The target is a copper-binding protein from Sphingomonas, or possibly one domain of it.

Target sequence: MTTKSIIIAGTALLLAPGSTTAWAQSAKPAAAAKVGTGAGTITALDTRAGTVTIKHGAIPAIGWPAMTMTFRASPPTLLKNLRTGQRVGFTAKAQGMNAEVTAIRPQ

Starting binder sequence: SNNNNLNFEFSEDVKREMMRELERRAPGAESDEEVVEELMEILREMYGLEGEEYDEFVYMMALKLLDYKLQ

Predicted structure:
């Protein structure tokens, strides 16, 4: 069957909708990691994804204003004993657009 | 990318402060592009986000704030 050649046209469409934007194609140089201590309230947990959402105050050491943001926990086991609604202190490591929590505890 | 889905929201106090500072610095900014550029400068100054490694994050923050302004 020679009809398999026609299916290849779908691959070209994937290139068009996933066409790499300039920012996606340009490899950003590795940003220097910045580390800061924040405090806030847990508004969501996703232990399957290993993420925690925190409504936090400013974190001056990394230049972040007060906001609610979702962080990856590194390691994910940091989230084991946490609950939504808890006030927490945490250490954030930021590298450009990427952010993770490397330490977190109830306050 | 899914990680660039703007999974953050500024506090209401930060939004108000940024709008006040925008109005102080650029009263009558004429285009969305001018507003974004001014917000980026304000964010860089207020939060010490100078440097190319922050440009994407600063831009996304400015877009969030523009969206708030346009409501």
């Amino acid at each position: 069957m020679t009809t398999k050649s026609i299916i290849i046209a779908g691959t070209a469409l994937l290139l068009a909708p996933g066409s790499t934007t300039a920012w996606a194609q340009s490899a950003k140089p590795a940003a220097a990691a910045k580390v800061g201590t924040g405090a806030g309230t847990i508004t969501a947990l996703d232990t399957r994804a290993g993420t925690v959402t925190i409504k936090h105050g400013a974190i001056p050491a990394i230049g972040w204003p007060a906001m609610t943001m979702t962080f990856r926990a590194s390691p994910p086991t940091l989230l084991k004993n946490l609950r939504t609604g808890q006030r927490v202190g945490f250490t954030a490591k930021a590298q450009g657009m990427n952010a993770e929590v490397t330490a977190i505890r109830p306050q | 990318s899914n990680n660039n889905n703007l999974n953050f929201e500024f506090s209401e106090d930060v939004k108000r402060e940024m709008m006040r500072e925008l109005e102080r610095r650029a009263p009558g900014a004429e285009s969305d592009e001018e507003v974004v550029e001014e917000l980026m400068e304000i964010l860089r100054e207020m939060y010490g986000l100078e440097g190319e490694e922050y440009d994407e994050f600063v831009y996304m923050m400015a877009l969030k704030l523009l969206d708030y302004k346009l409501q």

All structures and outcomes here are computed predictions rather than measurements.

## Variant 1: F10Y, E56M

In the starting binder, our baseline, F10 rests on target P65 and E56 on target M97. What do F10Y and E56M do together?

Prediction: The variant ranks lower, with no reliable placement on the target. Either the added hydroxyl or the lost charge could be responsible.

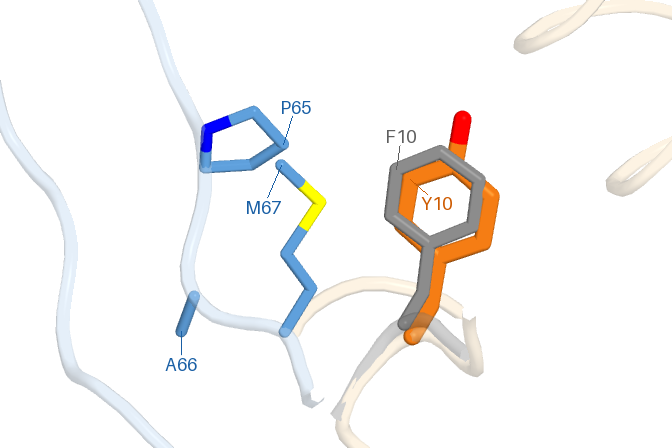
F10Y near target P65, A66 and M67, overlaid on the baseline pose, with the old side chain gray, the new one orange and target residues blue. In every panel, a dashed line is a polar contact in that particular model; only those that persist from model to model count as bonds in the text.

## Variant 2: F8M

F8, on the binder's strand, lies against target M67 and M69. How does the flexible side chain of F8M compare?

Prediction: Predicted affinity decreases, and the binding pose becomes uncertain. In this baseline, the ring may offer the target methionines a firmer surface.

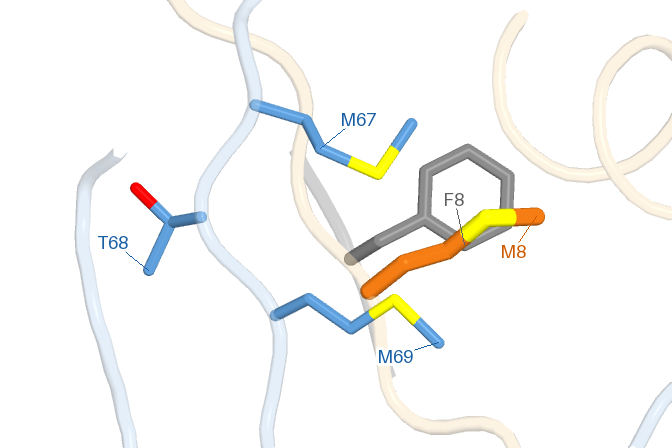
F8M beside target M67, T68 and M69.

## Variant 3: N4M, E53L, F57Y

Binder N4 grazes target M97, while E53 meets target A31 and F57 meets target W64. What follows from N4M, E53L and F57Y?

Prediction: This is a poorer predicted binder, without a dependable pose. The cost cannot be assigned to any one swap.

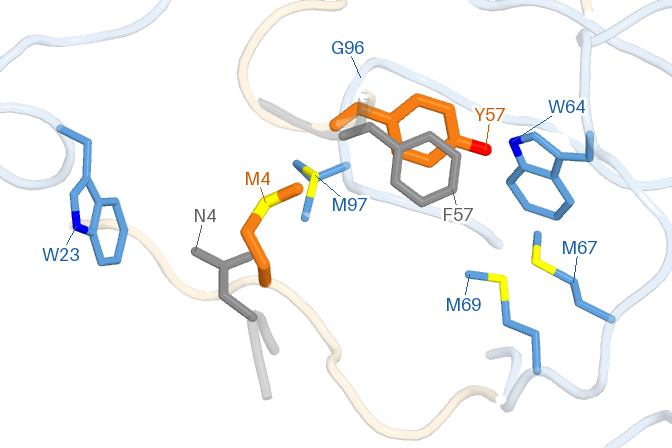
F57Y and N4M overlaid on the baseline pose, with target W64, M67, M69 and M97.

## Variant 4: N4E, V14I

Binder N4 only brushes target M97, whereas V14, on the first helix, sits against target P65 and A66. How do N4E and V14I fare?

Prediction: The pair is predicted to be very harmful, and no clear pose emerges. Isoleucine may crowd the target loop, though the new charge could also matter.

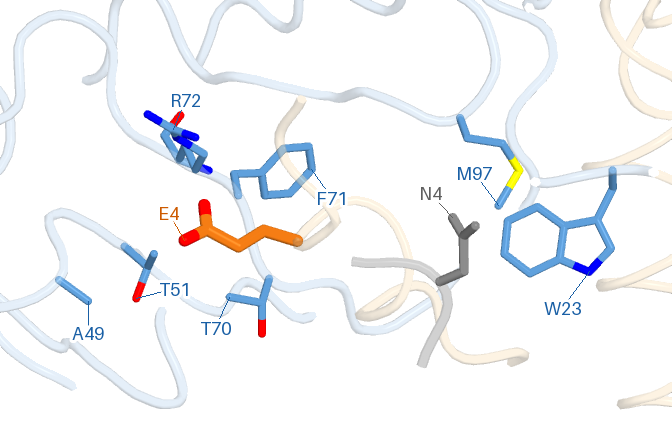
N4E overlaid on the baseline pose, near target T70, R72 and M97.

## Variant 5: E56N

E56, on the binder's third helix, touches target M97. What happens with the shorter, neutral side chain of E56N?

Prediction: It ranks lower and cannot be placed reliably. Glutamate's reach or charge may be useful here, which would also fit the variant containing E56M.

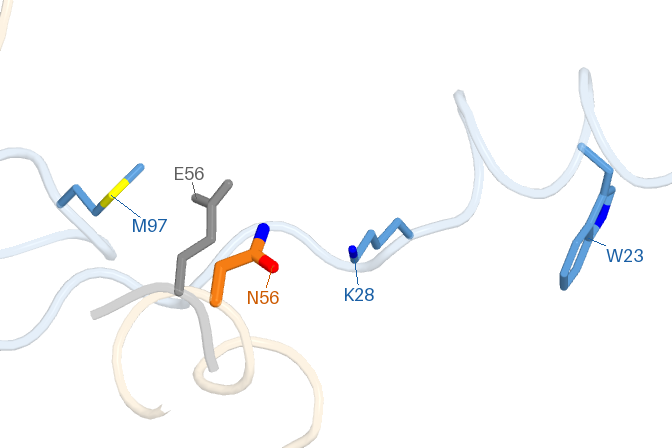
E56N with target W23, K28 and M97.

## Variant 6: E9Q, S11L, Y47S

Binder E9 and S11 form backbone hydrogen bonds with target T68 and A66, respectively. S11 also nestles against A66, and binder Y47 covers target G63 and P65. What do E9Q, S11L and Y47S do?

Prediction: Predicted affinity decreases sharply, leaving the pose unresolved. Leucine could obstruct the backbone pairing, and serine could leave the target loop uncovered.

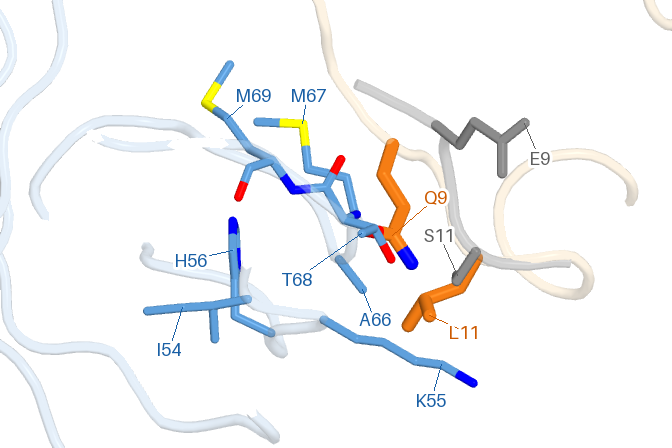
S11L and E9Q overlaid on the baseline pose, near target A66, M67 and T68.

## Variant 7: L6M, S11A, D13E

Binder L6 and D13 have no lasting target contacts, while S11 touches and hydrogen-bonds to target A66. What is the effect of L6M, S11A and D13E?

Prediction: This is a better predicted binder, and it becomes the baseline with all three swaps. The pose shifts, M6 reaches target M97, A11 keeps both interactions with A66, and E13 stays off the target. Added nonpolar contact may help, but no swap is isolated.

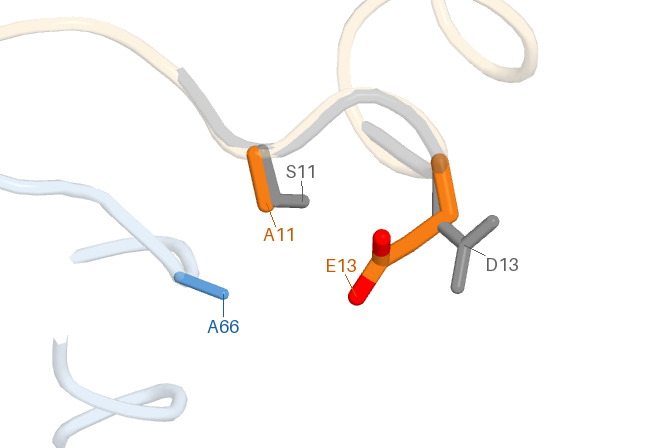
S11A and D13E with target A66, the old binder overlaid on the new pose.

## Variant 8: F8L

Binder F8 still leans on target M67 and M69. How does the branched, nonpolar side chain of F8L compare?

Prediction: The swap is predicted to be very harmful, with no trustworthy pose. Being hydrophobic is apparently not enough, and leucine may have the wrong reach or shape.

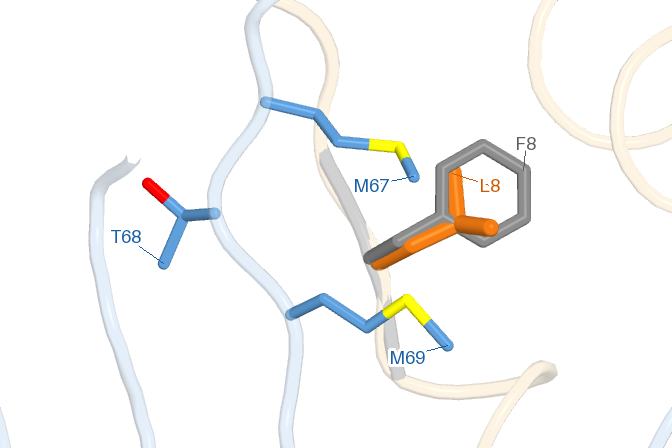
F8L beside target M67, T68 and M69.

## Variant 9: N2T, V14I, E56M

Binder N2 has no stable contact, V14 touches target P65 and A66, and E56 touches target M97. What comes of N2T, V14I and E56M?

Prediction: The variant ranks far lower, and its placement is uncertain. Both variants containing V14I fall steeply, which suggests limited room there without proving it.

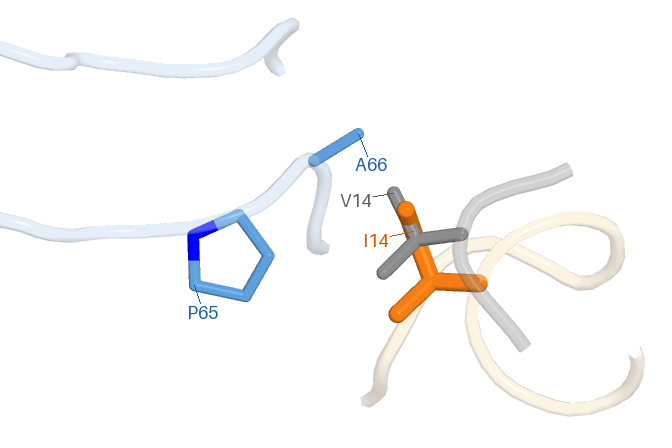
V14I beside target P65 and A66.

## Variant 10: F8H, Y47Q, F57W

Binder F8 contacts target M67 and M69, Y47 contacts target G63 and P65, and F57 contacts target W64. What if these aromatics change through F8H, Y47Q and F57W?

Prediction: Predicted affinity decreases greatly, and the binder adopts a different pose. H8 meets target W64, M69, F71, N98 and A99, Q47 meets M67, and W57 spans W64, P65 and M67. These new contacts apparently fail to replace the original fit.

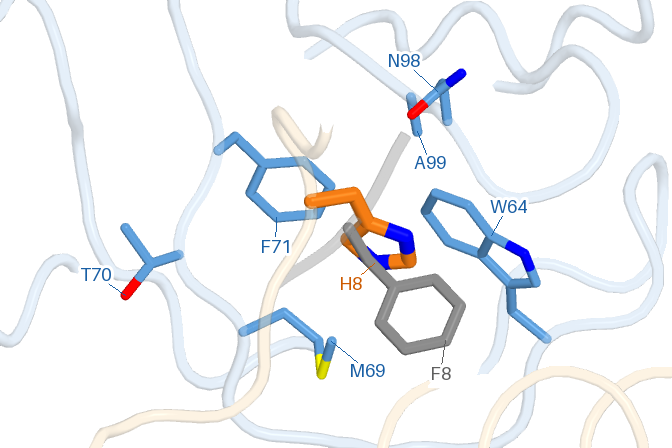
F8H with target W64, M69, F71, N98 and A99, the old binder overlaid on the new pose.

## Variant 11: A11L

Binder A11 sits against target A66, and their backbones share a hydrogen bond. What does A11L do on its own?

Prediction: It gives a much poorer predicted binder that lacks a settled pose. Serine and alanine both fit here, so bulk probably keeps the backbones apart. That could also explain the variant containing S11L.

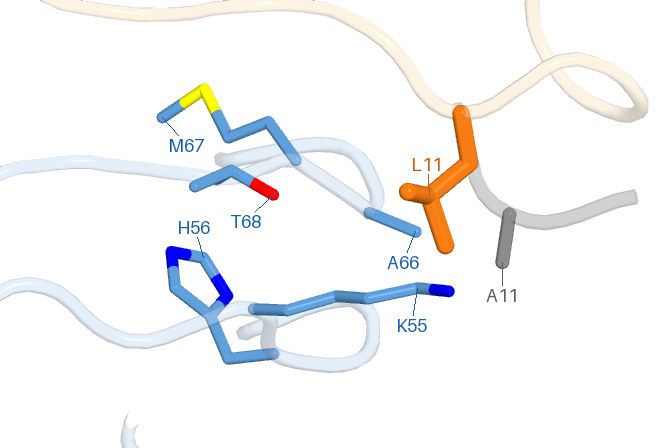
A11L near target K55, H56, A66, M67 and T68.

## Variant 12: F8M, Y54D

Binder F8 lies on target M67 and M69, while Y54 touches and hydrogen-bonds to target K34. How do F8M and Y54D fare together?

Prediction: Predicted affinity increases greatly, and both swaps enter the baseline. D54 forms a salt bridge with K34, and M8 keeps only M67. Binder N7 gains contact with target T70, and binder F10 with M67. Since F8M alone ranked lower earlier, the charge pair is the likelier cause, though the baseline has changed since then.

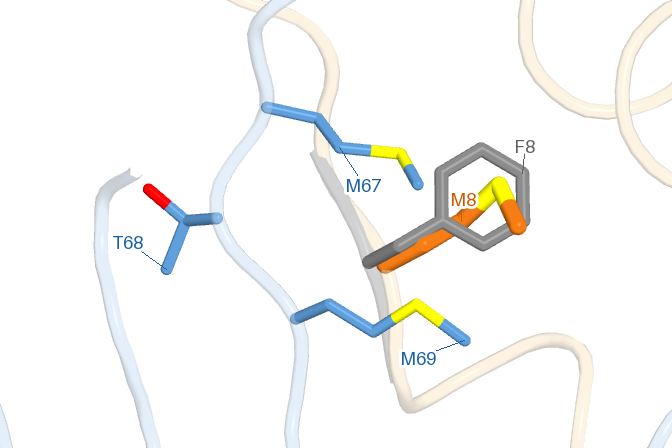
F8M with target M67, T68 and M69.

## Variant 13: M6L

In the current baseline, binder M6 no longer holds a steady target contact. What does the reversal M6L do?

Prediction: The swap is predicted to be harmless, ranking about the same, and the baseline keeps M6. L6 touches target M69 and M97, while binder N7 stops resting against target T70. The gain and loss may offset each other.

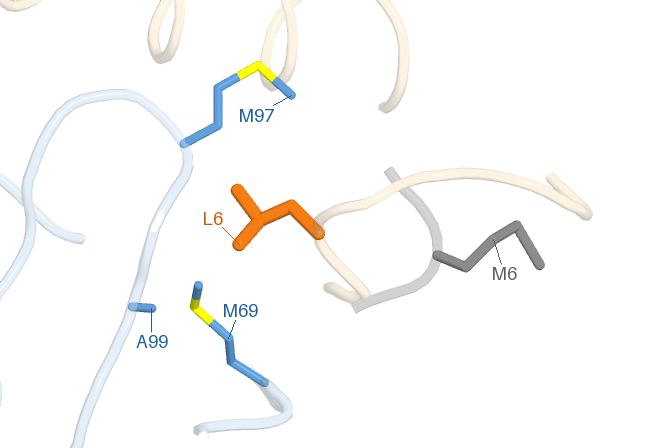
M6L with target M69, M97 and A99, the old binder overlaid on the new pose.

## Variant 14: M60F

M60, on the binder's third helix, rests against target M97. What does the ring of M60F change?

Prediction: The swap is predicted to be helpful and joins the baseline. F60 keeps the M97 contact and binder F57 now shares it, while binder F10 loses target M67. The rings may enclose the methionine more snugly.

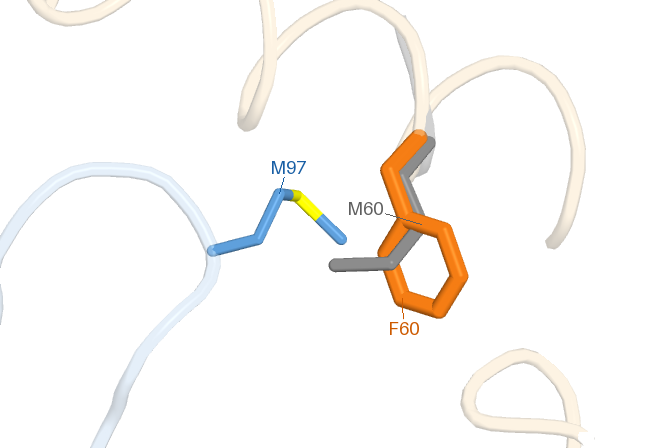
M60F beside target M97.

## Variant 15: M6L, M46K, F60E

Binder M6 and M46 make no persistent target contact, and F60 touches target M97. What results from M6L, M46K and F60E?

Prediction: The variant ranks lower. L6 and E60 both touch M97, and K46 stays off the target. Binder F10 regains target M67, but binder V14 loses target A66. M6L was neutral earlier, so suspicion falls on the new charges, although the contacts do not settle the cause.

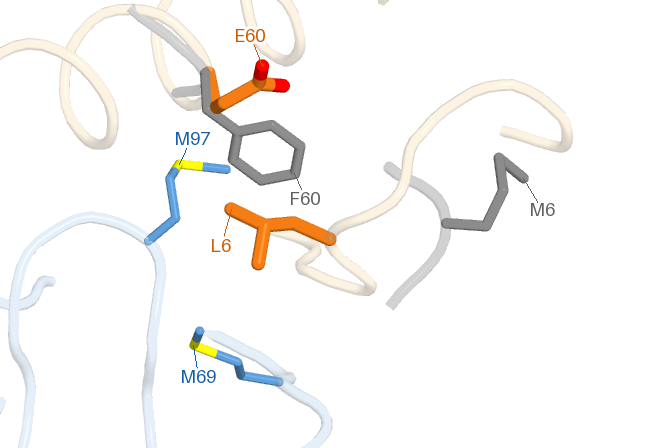
M6L and F60E with target M69 and M97, the old binder overlaid on the new pose.

## Variant 16: N7Q, F10P, F60E

Binder N7 touches target T70 and pairs with its backbone, F10 rests on target P65, and F60 on target M97. What do N7Q, F10P and F60E do?

Prediction: The variant ranks higher and becomes the baseline with all three swaps. Q7 keeps the T70 backbone bond, touches target M69 and hydrogen-bonds to the backbone of M97. P10 only skims target A66 and M67, and E60 still meets M97. Binder M8 adds M69 and M97, and binder F57 adds P65. Glutamine's longer reach and proline's rigidity may help, but neither is tested alone. F60E appears in both a loss and a gain, so its own effect is unclear.

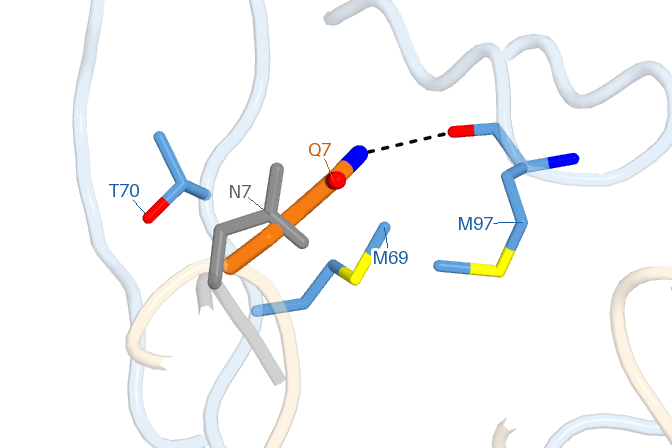
N7Q with target M69, T70 and M97.

## What the target wants

Variant 16 is the best design overall, a far better predicted binder than the start, with a confidently modelled interface. It carries L6M, N7Q, F8M, F10P, S11A, D13E, Y54D and M60E.

Final binder sequence: SNNNNMQMEPAEEVKREMMRELERRAPGAESDEEVVEELMEILREMYGLEGEEDDEFVYEMALKLLDYKLQ

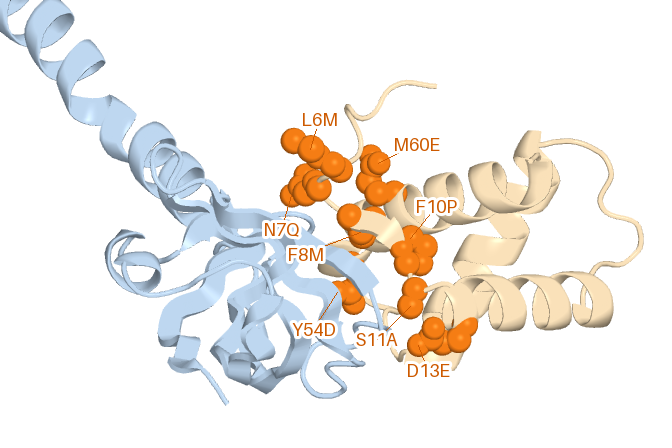
The final complex, with the target pale blue, the binder pale orange and side chains that differ from the start as orange spheres.

The predictions favor backbone pairing along the target's strand edge, from binder Q7, E9 and A11 to target T70, T68 and A66. They favor a small side chain at binder position 11 and, more tentatively, valine at 14 and an acid at 54 facing target K34.

Nonpolar contact carries much of the remaining interface. Binder Y47, L49, F57 and M61 cover the target's G63–P65 loop, while M8 and F57 meet target M67 and M97. Binder position 8 works with phenylalanine or, in the later designs, methionine. Near M97, the predictions favor keeping binder E56, whereas position 60 accepts several long or large side chains, depending on the other swaps.

The clearest things to avoid are leucine at binder position 8 or 11 and asparagine at 56. V14I and replacements of Y47 also accompany large predicted losses, though only in combination with other swaps.